The site on this polyketide cyclase from Actinomycetes posed a problem of mixed chemistry. Nonpolar side chains, spread over a helix, strands and loops, lay among charged residues and backbone groups that lose their hydrogen bonds to water when buried. A binder had to cover the greasy surface without leaving those polar groups stranded.

Target sequence: MNTRTLERSAVLAAGPDEVWAVVGDFGGLAGWHPHLPPSTLEDGADAEVPGAVRAFAVGGQVVARELLLDHDAEARRYRYVLLDPVALPVDEYVATLAVHPHADGAELRWSAVYRGTDDVVPRVESLFGDGTYGTGLDALRERFARH

The starting design was a 72-residue minibinder with three helices: MTEEEKRERNERLADLLLRLADELLERSEGKGHFSPIFFAALMRQVERLRAGGELDEAFFEEFYAYADRFER

Predicted starting complex, target first:
Amino acid sequence: MNTRTLERSAVLAAGPDEVWAVVGDFGGLAGWHPHLPPSTLEDGADAEVPGAVRAFAVGGQVVARELLLDHDAEARRYRYVLLDPVALPVDEYVATLAVHPHADGAELRWSAVYRGTDDVVPRVESLFGDGTYGTGLDALRERFARH
Amino acid sequence: MTEEEKRERNERLADLLLRLADELLERSEGKGHFSPIFFAALMRQVERLRAGGELDEAFFEEFYAYADRFER
Repeated sequence: MNTRTLERSAVLAAGPDEVWAVVGDFGGLAGWHPHLPPSTLEDGADAEVPGAVRAFAVGGQVVARELLLDHDAEARRYRYVLLDPVALPVDEYVATLAVHPHADGAELRWSAVYRGTDDVVPRVESLFGDGTYGTGLDALRERFARH
Repeated sequence: MTEEEKRERNERLADLLLRLADELLERSEGKGHFSPIFFAALMRQVERLRAGGELDEAFFEEFYAYADRFER
């Protein structure tokens, strides 16, 4: 088990505040991500308060739960940890979604740090890197390119 | 069906789901077609079968609709 990193990023044709208004809602990921089902915030939690858990369900069964670690609207960043990541044998998977100023608009970075063996890395890159982060960034590139 | 026959059927179904998951991961490598949410859903079905349960038909319908997007 070694510490691993994962990152995808895109430059979006919109200012940082406009991008953050779309992506900054921890409870609203499915509102812009085309491949994720809607989440539910457990226990009526506030999507901006650390300790909130977003749960994703397929066929009425919760299959993923993610715990908000921090949410900083001034920094345009939030971080969360995967709870019981049954999809892959990884430990301590902490993700960050952050919006940065960029000369051509804004840069959205979606990254993670996790612990895993060498054999898990290609699956993490495929499922999380491409399937979640890359897909979401592509959808936002298209969304903000429309004028 | 006896308990032994049900257990053997469930193991065969679980193995098929695991092979399906591996094939979908291989086909989606670098393409971003297969999300961790639906992969986790497959793994939960495998767990259900190995615990003596039944396939969840609602999962099947939702999973087939999701997987159909890879064929386009």

All structures and effects described here came from computation and not from experiment. Each mutant was compared with the parent sequence, meaning the best design up to that point. Residues belong to the binder unless labelled as the target's.

## Mutant 1

As a result of S35N, predicted affinity increased greatly. In the loop before helix 2, serine had only grazed the target. Asparagine hydrogen-bonded to the backbone of target H35 and lay against target L36 and G131, suggesting that its longer amide side chain bridged a loop and a helix of the target. F39 and R44 also gained contacts. This mutant became the parent sequence.

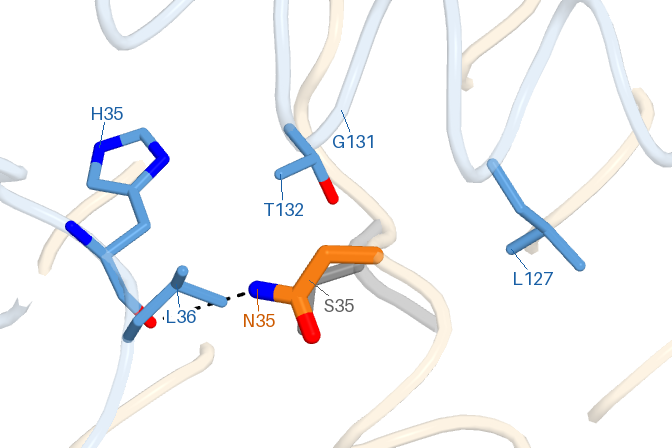
S35N beside target H35, L36 and G131, with the old side chain gray, the new one orange and target residues blue. These views use one predicted model apiece and draw its polar contacts as dashes; the text counts only contacts that most of the models share.

## Mutant 2

Once N35P was introduced, the design became a far weaker binder in the prediction. Proline rested against target H35 but gave up the hydrogen bond and the contacts with target L36 and G131. Nearby G30 and F34 lost contacts too, so the rigid ring, which cannot donate a hydrogen bond, may also have distorted the loop. N35 was retained.

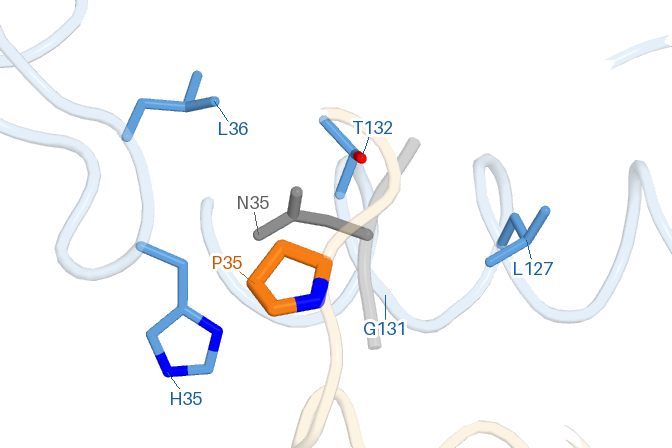
N35P among target H35, L36 and G131.

## Mutant 3

When the binder took on P36A, R44V and D68R, the result was essentially no change in predicted binding. In helix 2, A36 kept proline's contacts and added backbone hydrogen bonds to target L127 and T132. V44 still touched target V63 but lost arginine's bond to the backbone of target V62. Position 68, in helix 3, made no lasting contact with either side chain. Gains and losses may have cancelled, and the parent sequence stood.

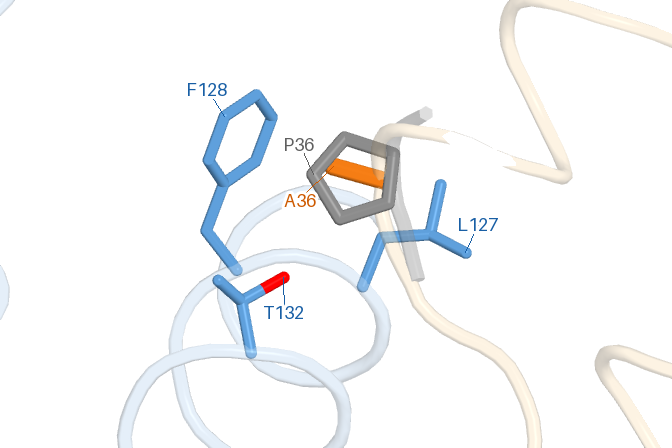
P36A beside target L127, F128 and T132.

## Mutant 4

With D15R, F38W and D56N in place, the modelled binder plausibly bound about as well as before. W38, in helix 2, preserved contacts with target P37 and V58 and hydrogen-bonded to the backbone of target H35. Loop residue N56 bonded to the backbone of target G59, while position 15 stayed out of the interface. Hydrogen bonds lost at G30 and R44 perhaps offset these additions, and none of the substitutions was kept.

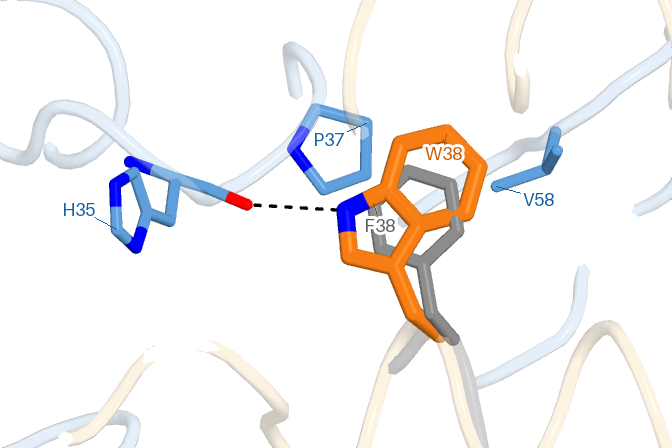
F38W beside target H35, P37 and V58.

## Mutant 5

What F39H, R44V and E62V did to predicted binding was weaken it. H39, in helix 2, traded contact with target L88 for a hydrogen bond to target R123. V44 lost the bond to target V62, and in helix 3, V62 could not replace glutamate's bond to the backbone of target G59. Any of these losses could have contributed, and the set was discarded.

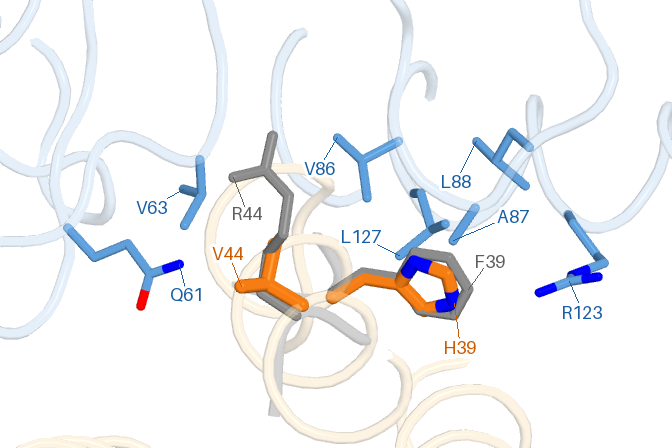
F39H and R44V among target Q61, V63, L88, R123 and L127.

## Mutant 6

According to the prediction, the P36A variant bound about as well as the parent sequence. Unlike proline, alanine has a backbone NH to donate, and the bonds to target L127 and T132 appeared again. However, G30 and G32 lost their backbone bonds to target D130 and T135, which suggested an even exchange. The substitution was not adopted here.

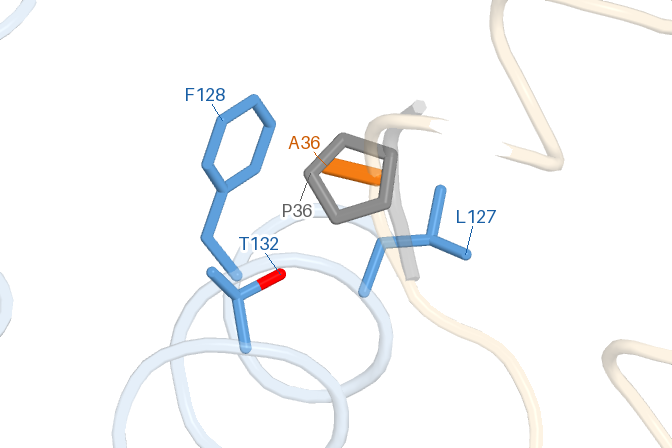
P36A with target L127, F128 and T132.

## Mutant 7

As a result of D22S, F38M and A58S, computed affinity decreased. In helix 1, D22 had formed a salt bridge with target R123. F38 had covered target P37 and V58, and A58, in helix 3, had touched target G59. None of the replacements held a steady contact, so the cost could not be assigned to one position. The parent sequence was kept.

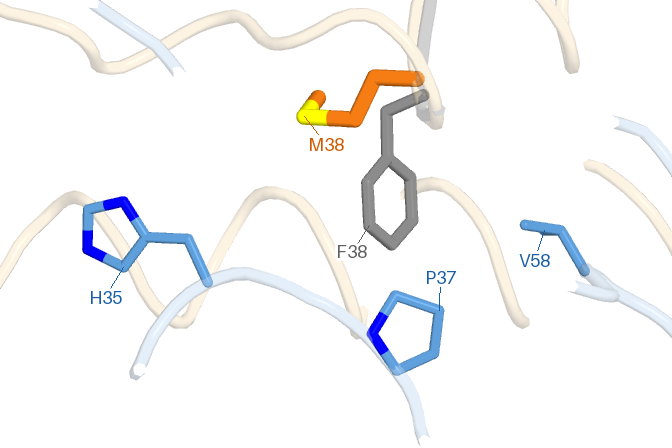
F38M near target H35, P37 and V58.

## Mutant 8

Once L25E, E29R and R44V were introduced, the design was predicted to be neither appreciably tighter nor weaker. E25, in helix 1, left target L127 but formed a salt bridge with target R123, possibly compensating for lost nonpolar contact. Loop position 29 remained marginal, and V44 touched target Q61 and V63 without arginine's hydrogen bond. Nothing was carried forward.

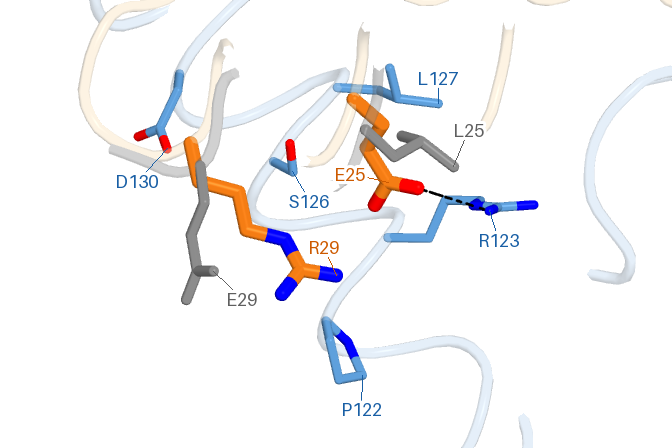
L25E and E29R near target R123, S126, L127 and D130.

## Mutant 9

When the binder took on K31N, F34Q and F70H, the result was a large loss of predicted binding. Loop residue Q34 gained a hydrogen bond to target S126, and H70, in helix 3, gained one to the backbone of target P34. N31 made no stable contact. Meanwhile, N35 came away from target L36 and G131, and G30 from target D130. Disturbance of this loop may have outweighed the new bonds, and the mutant was dropped.

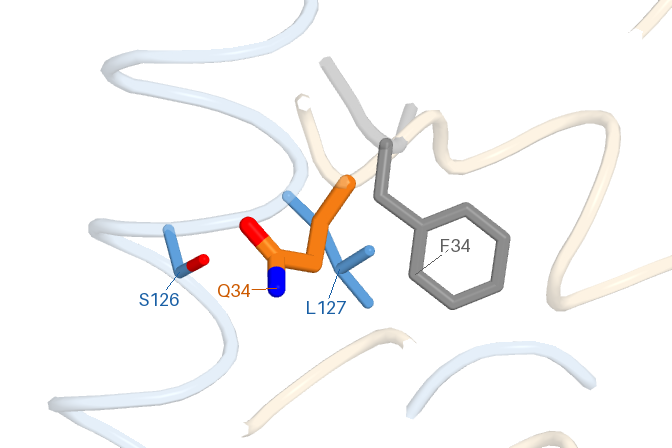
F34Q beside target S126 and L127.

## Mutant 10

With N35S, A40F and R69E in place, the binder was expected to bind far worse. S35 still bonded to the backbone of target H35 but no longer lay against target L36 and G131. In helix 2, the bulky F40 reached more nonpolar surface, including target L88 and F128, while E69 made no steady contact. Reversing the favorable S35N was a likely cause, though the other substitutions may have shared in the loss. The parent sequence stood.

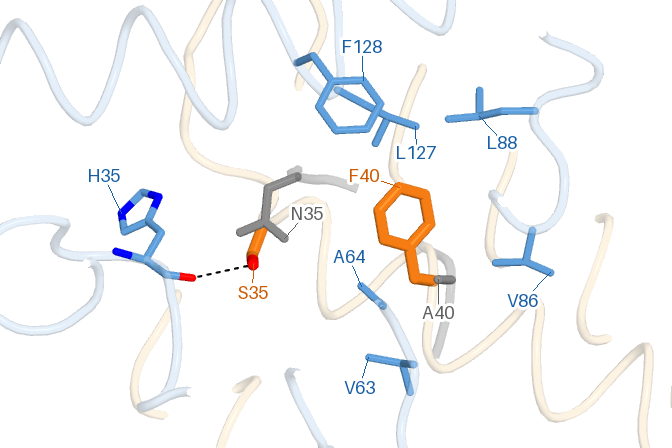
A40F and N35S among target H35, V63, A64, L88 and F128.

## Mutant 11

What E47R did to computed binding was leave it about as it was. Glutamate at this helix 2 position had no settled partner, and arginine only brushed target A87, while R44 slipped off target V63. The charge reversal probably mattered little because the side chain was scarcely engaged in this parent sequence. E47 was retained.

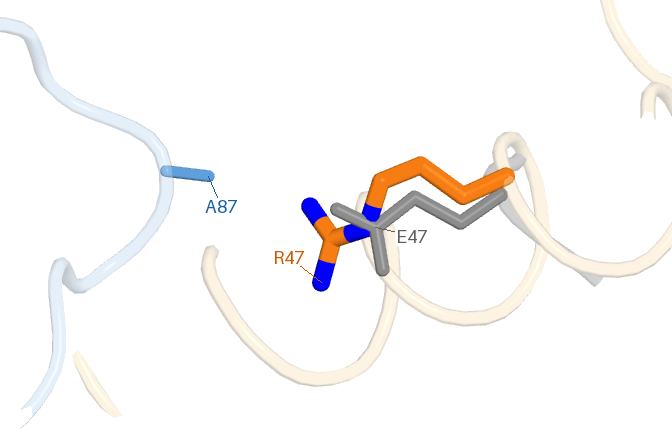
E47R near target A87.

## Mutant 12

According to the prediction, the I37T variant bound far worse than the parent sequence. Isoleucine, near the start of helix 2, had nestled against target L36, P37 and F56, whereas threonine reached only target P37. Both residues are β-branched, but threonine is smaller and carries a hydroxyl, so this patch apparently needed nonpolar bulk. I37 stayed.

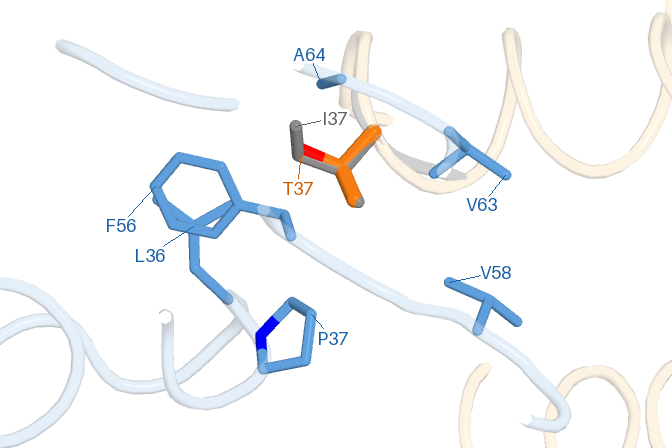
I37T among target L36, P37 and F56.

## Mutant 13

As a result of G32P, N35A and A41P, predicted affinity fell sharply. The binder could not be placed reliably on the target, so no new contacts could explain the result. Alanine removed the N35 amide, while the prolines may have strained the loop at position 32 and broken helix 2 where A41 had met target V58 and V63. All were discarded.

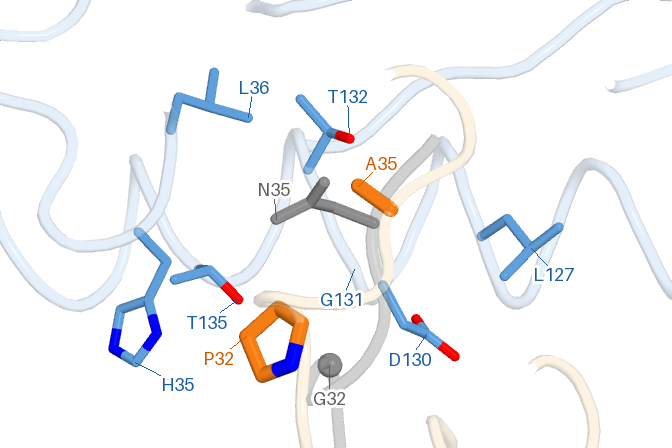
N35A and G32P with target H35, L36, G131 and T135.

## Mutant 14

Once P36A, D56N and R69L were introduced, the design became a tighter binder in the prediction. A36 made its backbone bonds to target L127 and T132, and N56 bonded to the backbone of target G59, which aspartate had only skimmed. In helix 3, L69 settled against target H35, where arginine had made little contact. M43 also reached target V86 and R44 bonded to the backbone of target V63, although D22, G32 and A40 lost contacts.

P36A alone had been neutral, as had a set containing D56N. The gain could therefore have come from R69L or from the combination, since R69L was never tested alone. All three substitutions entered the parent sequence.

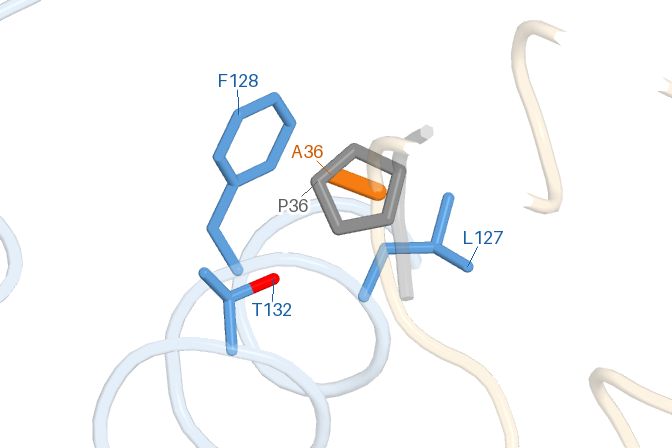
P36A next to target L127, F128 and T132.

## Mutant 15

When the binder took on L25E, F38W and E47R, the result was a loss of modelled binding. E25 formed a salt bridge with target R123 and W38 bonded to the backbone of target H35. However, leucine's contact with target L127 disappeared, as did those of E47 and M43 with target V86. The polar gains seemingly failed to repay the lost packing, and the set was rejected.

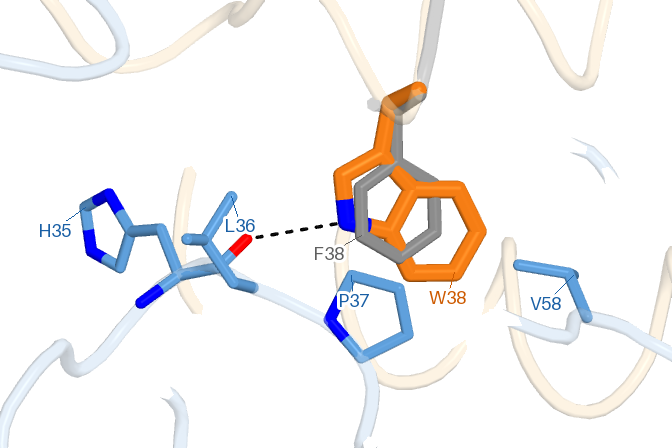
F38W among target H35, L36, P37 and V58.

## Mutant 16

With L25E, R44V and E47R in place, the modelled binder plausibly bound worse. E25 gained polar contacts with target R123 and S126, and R47 stayed against target V86. V44 kept only its contact with target V63, giving up a salt bridge with target D84 and bonds to the backbones of target V63 and D84. R44 may have mattered more now that it was more fully engaged, but its effect was not isolated. The parent sequence was kept.

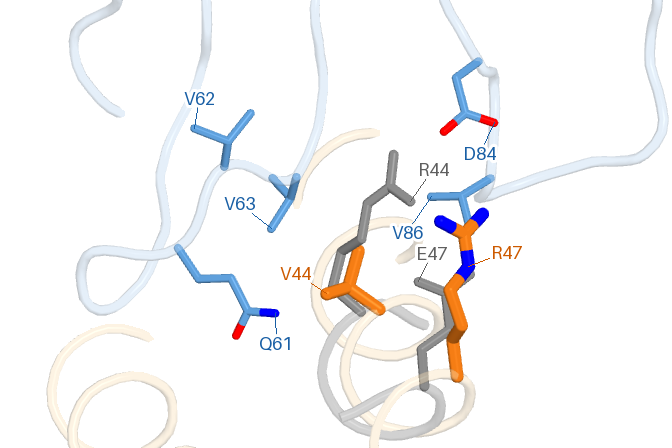
R44V and E47R near target V63, D84 and V86.

## Mutant 17

What E47R alone did to predicted binding was weaken it. Arginine kept the contact with target V86 and added a salt bridge with target D84, and D22 regained its bridge to target R123, while A40 lost touch with target V63. These contacts did not readily explain the decline. The same substitution had been neutral in mutant 11, so its effect appeared to depend on the surrounding sequence, and it may have contributed to the losses in mutants 15 and 16. E47 remained.

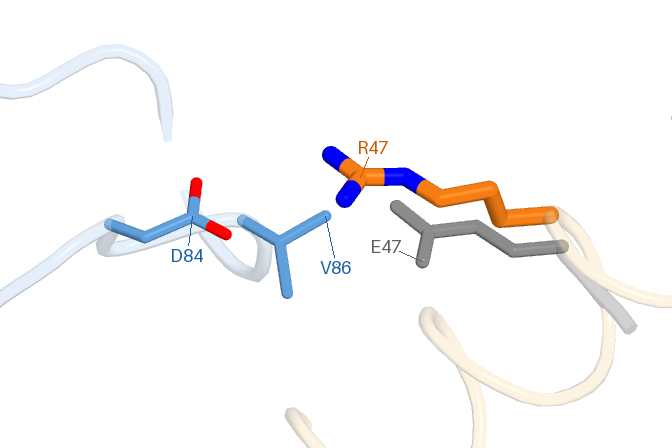
E47R beside target D84 and V86.

## What the predictions favored

The best design was mutant 14, which carried S35N, P36A, D56N and R69L. Its interface was modelled with confidence, and it was predicted to bind far better than the starting design.

Final sequence: MTEEEKRERNERLADLLLRLADELLERSEGKGHFNAIFFAALMRQVERLRAGGELNEAFFEEFYAYADLFER

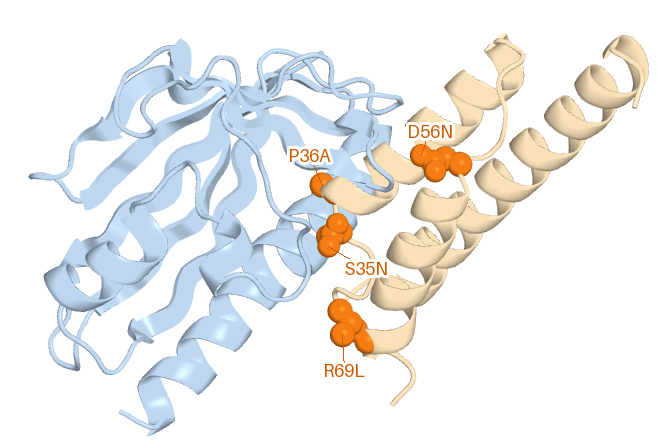
The final complex, with the target pale blue, the binder pale orange and side chains that differ from the start as orange spheres.

Helix 2 and the loop before it carried most of the interface. The clearest predicted preferences were for asparagine at 35, bonding to the backbone of target H35 while reaching target G131, and for nonpolar isoleucine at 37, against target L36, P37 and F56. The favored design also placed aromatic rings at 38 and 39 on nonpolar surface, small alanines at 40 and 41 against target V63, and R44 beside target D84, although these positions were only varied in combination. At the edges, the predictions favored A36, N56 and L69 as a set.

The predictions argued against proline or serine at 35, a smaller polar residue at 37 and, in the final background, arginine at 47. Combinations that unsettled the loop or put proline in the middle of helix 2 also fared badly. Extra hydrogen bonds and salt bridges often brought no predicted gain when existing contacts were lost alongside them.